Client: A lone arginine sits among the many hydrophobic residues of this site on a bacterial DUF1934 domain-containing protein. What suits such a surface?

Target: MKNNVLISLTSIQWQEDEKNETELLTKARHIRENGWDIISYEDTSATGFEGSVTTIKVDDCRNASITREGTANSVLSLEIGRKHFCQYGTPYGNLQIGVYTHAIENTLAENGRLYLKYTLDLNSSYLSDNEIIMTVQAQN

Starting minibinder: NEEEQRELAREFAEFIDRLDDEEFAEFFAEIGKEIRIFMPGPYDIGGDRSLRRQARRFRRSMSGRRRWIERIERELRRQ

Predicted starting complex, target first:
């Protein structure tokens, strides 16, 4: 994996009026391919998924995905105007994570920034509102 | 579909409502790792105290929603 950028990723999680905010600063690889910006970085103990690679893909303004591969494997799909679901079985029954996307603002080419905003639910019951703010800076 | 999602939410709320506070905390903690897989960003999204706060707020949100639904159902039965 050939890193070419330094990224700052701020993750903000809201539950009503309670805010949880965290920031990750890490080396990453940023490429643009077939209309998609693809940003990947190695997870560490700081992200809680050491041994995985996280990949964020985003088109200009409508679709994004956040995938994790390695010691953890997951896909979060974001699409303006369409709710997405992920299902998995547990000892407590089937759980369904729903994601409703409010914003995909990709200005990576213009100012090195990406903004995502979405709402998560668990079995159709509200869980949290989430914001991702990413800044990408060349590492040369 | 929308009808299936409402039934799922209702069944889930009824399951959660049967748990006492300690049972619910254990439930939420045990599935919290799975939920985190779907949340990007740093590992420490508030630690154990934040998870407990998230659990309480999630449960409170469901209780308020359930009371509202029950009120609506009572109104419809009166008609």
């Amino acid at each position: 994996m050939k890193n070419n950028v330094l990224i700052s990723l701020t993750s903000i999680q809201w539950q009503e009026d309670e805010k949880n905010e965290t920031e990750l600063l890490t080396k990453a690889r940023h490429i643009r391919e077939n209309g998609w910006d693809i940003i990947s970085y190695e997870d560490t103990s700081a992200t809680g998924f050491e041994g995985s690679v996280t990949t964020i893909k985003v088109d200009d303004c409508r679709n994004a995905s956040i995938t994790r591969e390695g010691t953890a494997n997951s896909v979060l799909s974001l699409e303006i105007g369409r709710k997405h679901f992920c299902q998995y079985g547990t000892p407590y029954g089937n759980l369904q994570i729903g994601v409703y996307t409010h914003a995909i603002e990709n200005t990576l080419a213009e100012n090195g920034r990406l903004y995502l905003k979405y709402t998560l639910d668990l079995n159709s019951s509200y869980l949290s509102d989430n914001e991702i703010i990413m800044t990408v800076q060349a590492q040369n | 579909n929308e009808e299936e999602q409402r039934e799922l939410a209702r069944e889930f709320a009824e399951f959660i409502d049967r748990l006492d506070d300690e049972e619910f905390a254990e439930f939420f903690a045990e599935i919290g790792k799975e939920i985190r897989i779907f949340m990007p960003g740093p590992y420490d999204i508030g630690g154990d105290r934040s998870l407990r706060r998230q659990a309480r707020r999630f449960r409170r949100s469901m209780s308020g929603r359930r009371r509202w639904i029950e009120r609506i159902e009572r109104e419809l039965r009166r008609q």

Consultant: Let's take each step against the running best. All structures and outcomes here are computed, not measured.

Client: In the binder's helix 1, Q5 grazes target S124 and F12 rests on L122 and N123. In helix 2, F38 meets target C86 and I97. What happens to affinity with Q5H/F12W/F38L?

Consultant: Predicted affinity holds steady, so we retain the start. H5 makes no lasting contact, W12 reaches target L95 and N123, and L38 keeps I97. Both swaps remain hydrophobic, which may explain the tolerance.

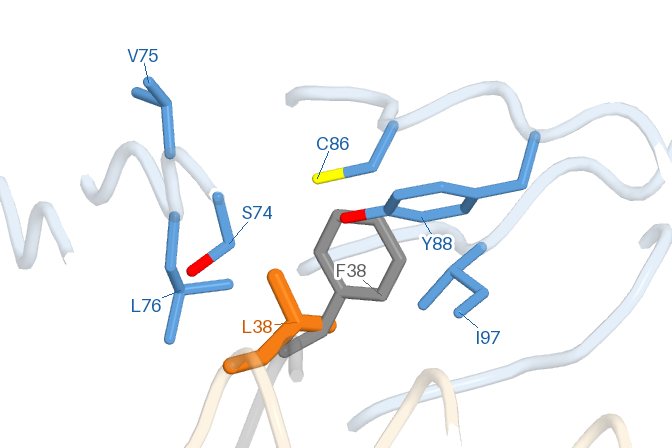
F38L near target C86 and I97, with the old side chain gray, the new orange and target residues blue. These views use one predicted model apiece and draw its polar contacts as dashes; some don't hold up in repeat predictions, and the text doesn't count them.

Client: E34, in helix 2, lies against target Y88. Does E34A make a weaker binder?

Consultant: No, a far stronger one in the prediction, and the new running best. A34 still touches Y88, and binder I37 joins it. Removing a carboxylate probably spares the cost of stripping water from a charge beside that ring.

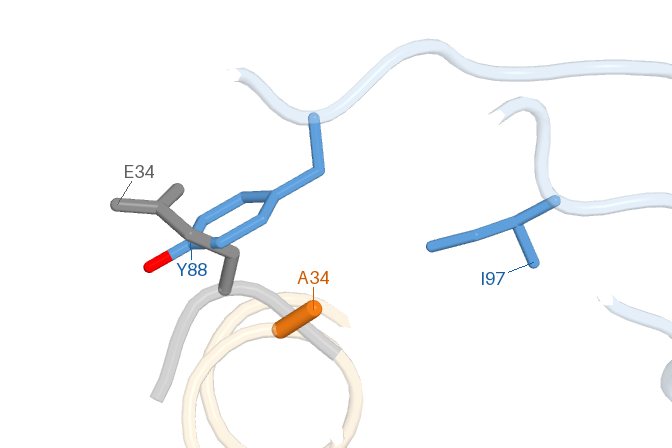
E34A beside target Y88 and I97.

Client: Loop residue M39 touches target Y118 and hydrogen-bonds through its backbone to R68, that arginine. F58, in helix 3, contacts target L122 and L127. Before I order M39Q/F58Y, does it hurt?

Consultant: Yes, modelled binding suffers, so leave it. Q39 keeps only the R68 bond, and Y58 leaves both leucines. A hydroxyl may suit that greasy patch poorly, though either mutation could be responsible.

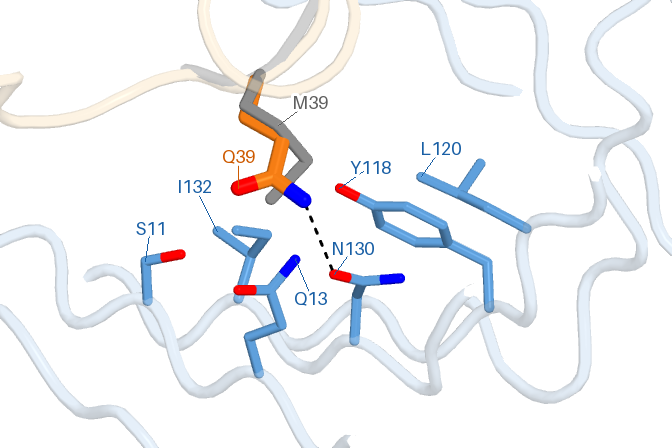
M39Q near target Q13, Y118 and N130.

Client: D-for-E in helix 2 and Y-for-S in helix 3: E23 skims target Y92, and S61 skims Y126. Estimate the effect of E23D/S61Y.

Consultant: It likely improves predicted binding, and both carry forward. D23 changes little, but Y61 settles against target Y126, while binder R65 gains hydrogen bonds to S124 and S125. The added ring surface plausibly helps, though it isn't isolated.

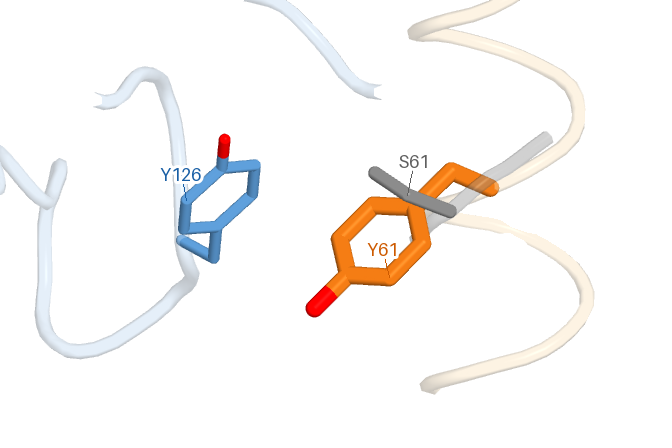
S61Y beside target Y126.

Client: Q5 now hydrogen-bonds to target S124, F28 in helix 2 has no steady partner, and M39 contacts target L76, Y118 and R68. Keep, cut or indifferent on Q5E/F28Y/M39Q?

Consultant: Keep all three; computed binding improves. E5 and Y28 only brush the target, while Q39 adds a hydrogen bond to Y118. That bond may help, but M39Q also appeared in a losing pair, so context seems to matter.

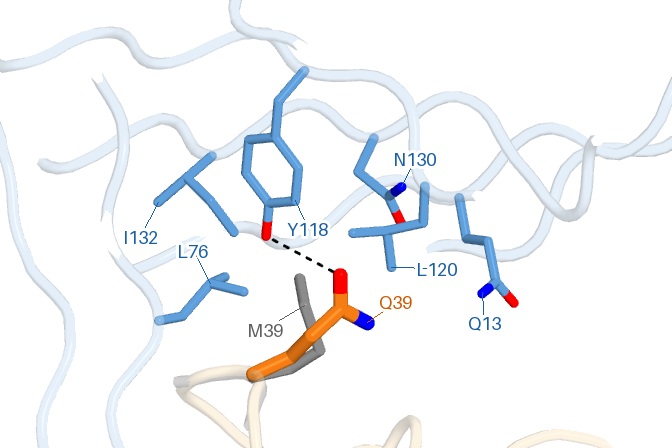
M39Q among target L76, Y118 and N130.

Client: F38 spans target S74, V75, C86, Y88 and I97. Loop residue P42 lies on target T22, E23 and L24. What does F38I/P42I do to affinity?

Consultant: Predicted affinity rises, giving a new running best. I38 fits against target L76, C86 and I97. I42 keeps a backbone bond to T22 and extends to A46 and T47. Branched hydrophobic side chains may fill these spots better.

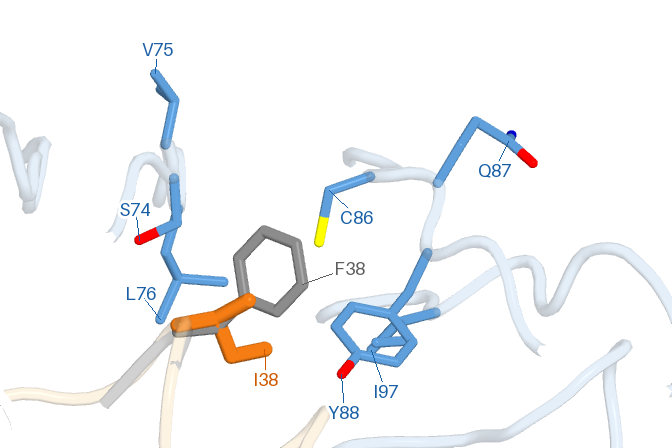
F38I among target L76, C86, Y88 and I97.

Client: Loop residue P40 nestles against target L9, I66 and I132, its backbone bonded to S11. Does P40F weaken binding?

Consultant: Yes, the prediction is weaker, so proline stays. F40 additionally reaches target I56 and L116, but its backbone bond switches to Y41, and neighboring binder residues lose contacts. The larger ring probably displaces the loop.

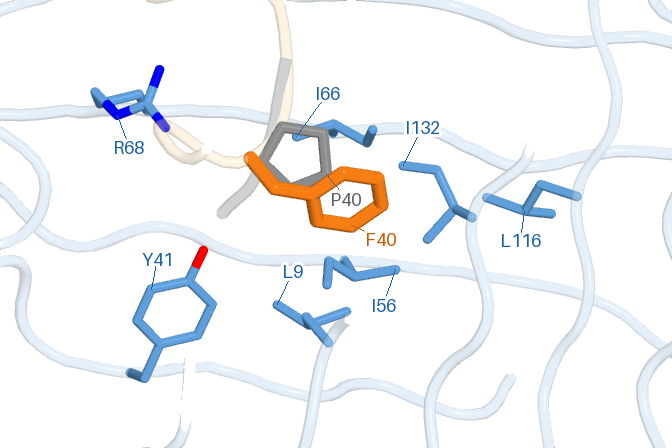
P40F among target L9, I56, I66, L116 and I132.

Client: F12 contacts target L95, L122 and N123. I37, in helix 2, touches target F49, A72 and Y88, with backbone bonds to R68 and S74. Would ordering F12Y/I37R hurt?

Consultant: Yes, predicted binding suffers badly; skip it. Y12 loses L95, and R37 keeps the backbone bonds but loses F49 and A72. Both put polar groups on hydrophobic surfaces, and R37 may also resist sitting near target R68.

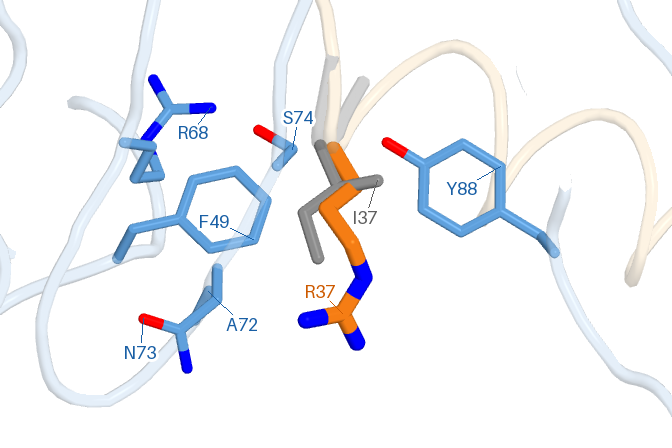
I37R near target F49, R68, A72 and Y88.

Client: In helix 2, A34 touches target Y88 and I35 touches L127. Loop residue G41 has a backbone bond to target Y41. Your estimate for A34I/I35Y/G41F?

Consultant: It likely impairs modelled binding severely, so none stays. All three touch more of the target, with Y35 bonding to Q13, S128 and N130. Yet the loop loses its backbone bonds to target S11 and T22, suggesting the added bulk pushes it out of place.

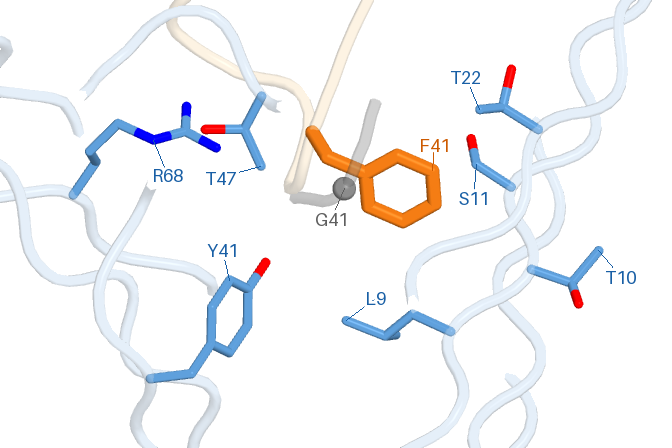
G41F near target L9, S11, T22 and Y41.

Client: Loop residue Y43 leans on target S11 and Q13. What's your call on Y43E?

Consultant: Indifferent; predicted binding is flat, and tyrosine stays. E43 has no steady target contact, so the ring's contacts apparently contribute little.

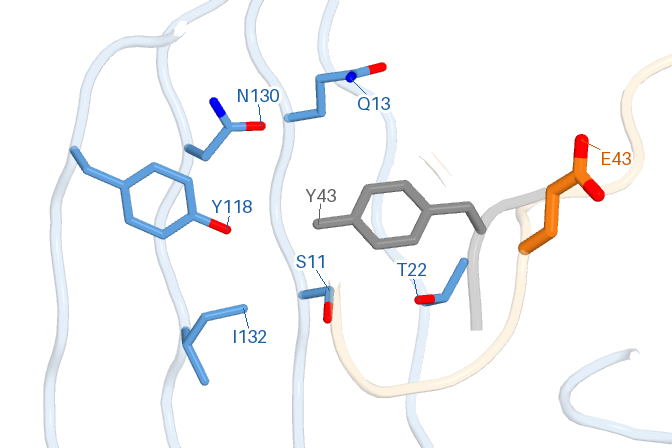
Y43E near target S11 and Q13.

Client: With F12 on target L95, L122 and N123, and Y43 as before, what happens to affinity with F12N/Y43L?

Consultant: Computed affinity falls sharply, so we discard it. N12 keeps only N123, and L43 just grazes target T22. Since position 43 tolerated glutamate, losing F12's hydrophobic ring is the likelier cause.

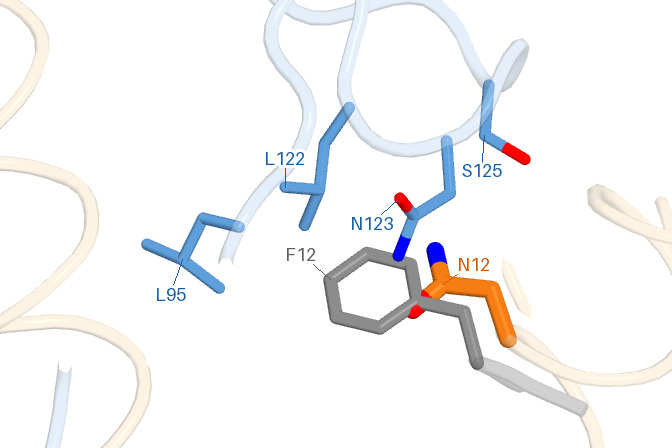
F12N near target L95, L122 and N123.

Client: R36, in helix 2, rests on target F49, and Q54, in helix 3, brushes Q15. Is R36G/Q54R a weaker binder?

Consultant: Yes, weaker as modelled, and it's dropped. R54 hydrogen-bonds to target N20, but the binder shifts, and both G36 and I37 leave F49. Glycine removes packing surface and may loosen the helix.

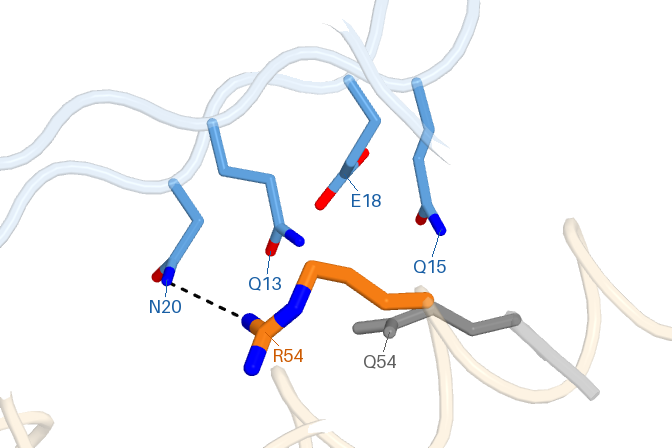
Q54R near target Q15, E18 and N20.

Client: E5 grazes target S124, Q39 bonds to Y118 and R68, and R57, in helix 3, forms a salt bridge with target E18. Before I order E5Q/Q39L/R57D, does it hurt?

Consultant: Yes, binding is expected to suffer; leave it off. Q5 changes little, L39 touches Y118 without hydrogen-bonding to it, and D57 loses the salt bridge. Aspartate probably suits the target's acidic E16, D17 and E18 poorly.

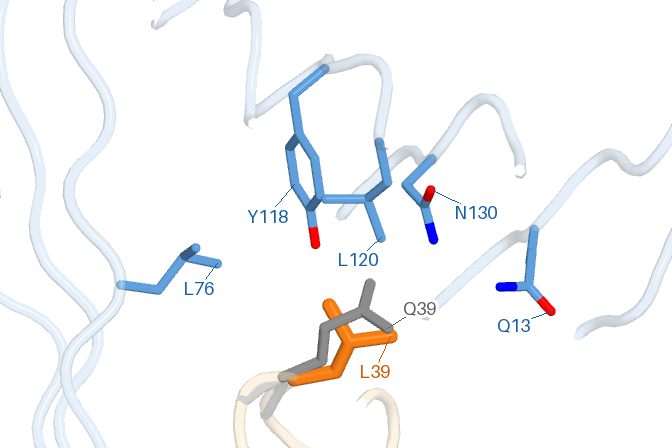
Q39L near target L76 and Y118.

Client: Q39 again has those bonds, loop residue D44 skims target N20 and T22, and F58 touches L127. Estimate Q39Y/D44N/F58L.

Consultant: It likely impairs predicted binding greatly, so the running best stands. Y39 trades target Y118 for S11, N44 changes little, and L58 loses contact. Either the lost hydrogen bond or the lost ring could matter.

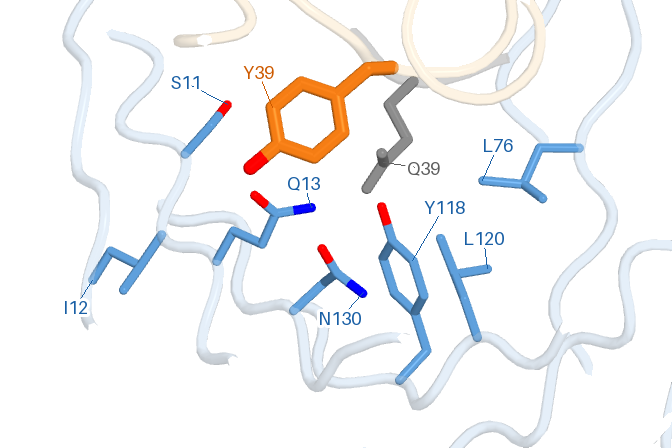
Q39Y near target S11, Q13 and Y118.

Client: F12 still sits on target L95, L122 and N123. Keep, cut or indifferent on F12Y alone?

Consultant: Cut; modelled binding worsens drastically. Y12 loses both leucines. One hydroxyl is enough, probably because this hydrophobic patch offers it no partner. That could also account for much of the loss with F12Y/I37R.

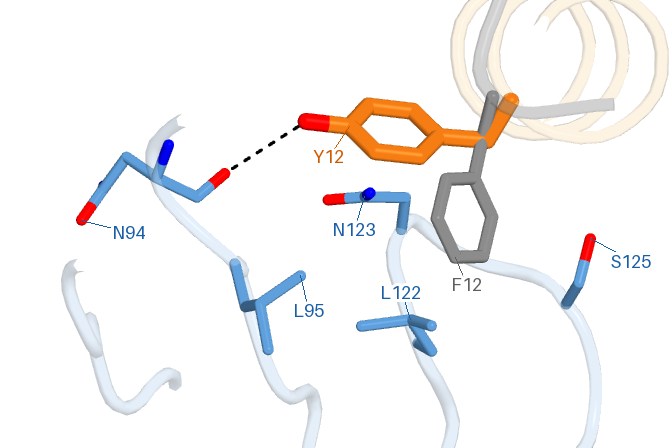
F12Y near target L95, L122 and N123.

Client: A34 touches target Y88, Q39 bonds to Y118, and I42 covers T22, L24, A46 and T47. How does affinity respond to A34E/Q39L/I42A?

Consultant: Predicted affinity falls, and we pass. E34 returns a charge beside Y88, L39 lacks the Y118 bond, and A42 packs against L24 alone. Each undoes a feature of an earlier gain, so the blame may be shared.

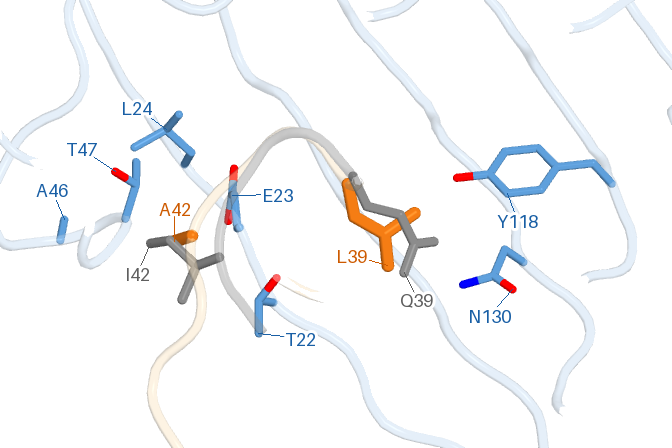
I42A and Q39L near target T22, L24, A46, T47 and Y118.

Client: L8, in helix 1, contacts target N123, and Q54 brushes Q15. Does L8R/Q54R weaken the binder?

Consultant: No, computed binding is essentially unchanged, so the running best remains. R8 touches target N123 and S124, and R54 forms a salt bridge with E18. These contacts may be too exposed to add much.

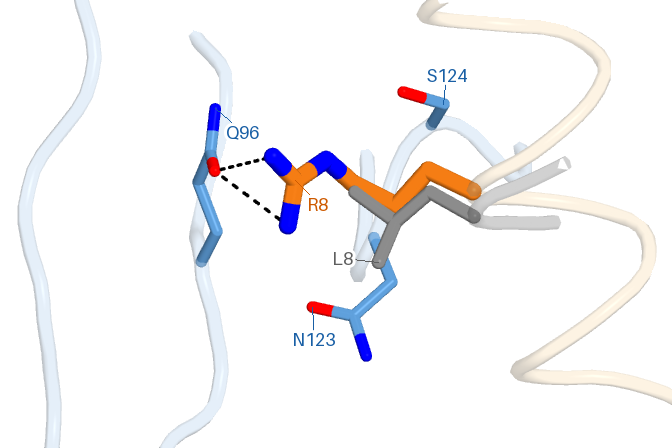
L8R beside target N123 and S124.

Client: In helix 1, A9 skims target N123 through S125, and F15 rests on Y92. Would A9P/F15W hurt if I ordered it?

Consultant: Yes, predicted binding suffers heavily. W15 keeps Y92, but P9 loses contact and binder F12 slips off target L95. Proline probably distorts the helix, though tryptophan's bulk could contribute.

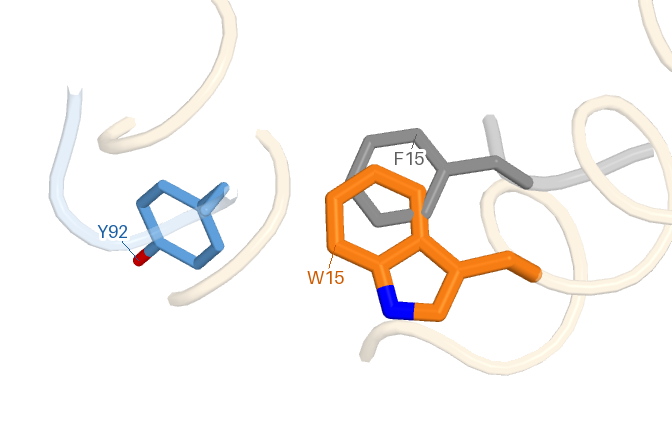
F15W beside target Y92.

Client: Which design comes out best overall?

Consultant: The one completed by F38I/P42I, also carrying Q5E/E23D/F28Y/E34A/M39Q/S61Y. Its predicted binding is far better than the start's, with a confidently modelled interface.

Final design: NEEEERELAREFAEFIDRLDDEDFAEFYAEIGKAIRIIQPGIYDIGGDRSLRRQARRFRRYMSGRRRWIERIERELRRQ

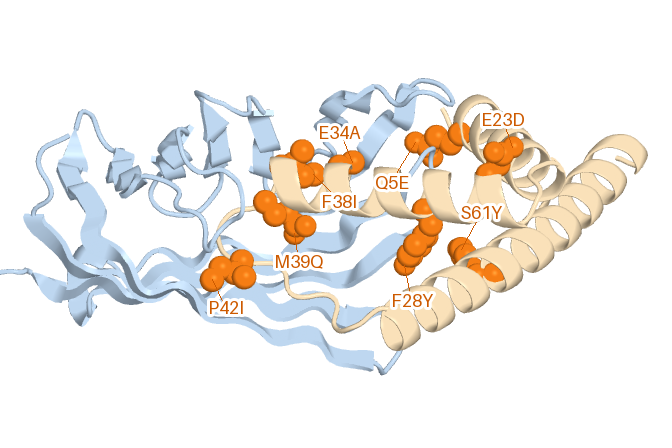
The final complex, target pale blue and binder pale orange, with side chains changed from the start as orange spheres.

Client: So what does this target want?

Consultant: The predictions favor phenylalanine at binder position 12, against target L95 and L122, and small, uncharged alanine at 34, against Y88. Those have the clearest single-mutation support, along with proline over phenylalanine at 40.

Combined mutations suggest isoleucines at 37, 38 and 42 for hydrophobic packing, glutamine at 39 to bond with target Y118, and glycine at 41 to preserve the loop's backbone bonds. In helix 3, they favor arginine at 57 facing target E18, phenylalanine at 58 on L127, and tyrosine at 61 near Y126. Positions 8, 43 and 54 look more forgiving.

They argue against polar groups on the hydrophobic patches, extra bulk at 40 and 41, and probably glycine or proline introduced into the helices. Touching more of the target does not by itself improve predicted binding.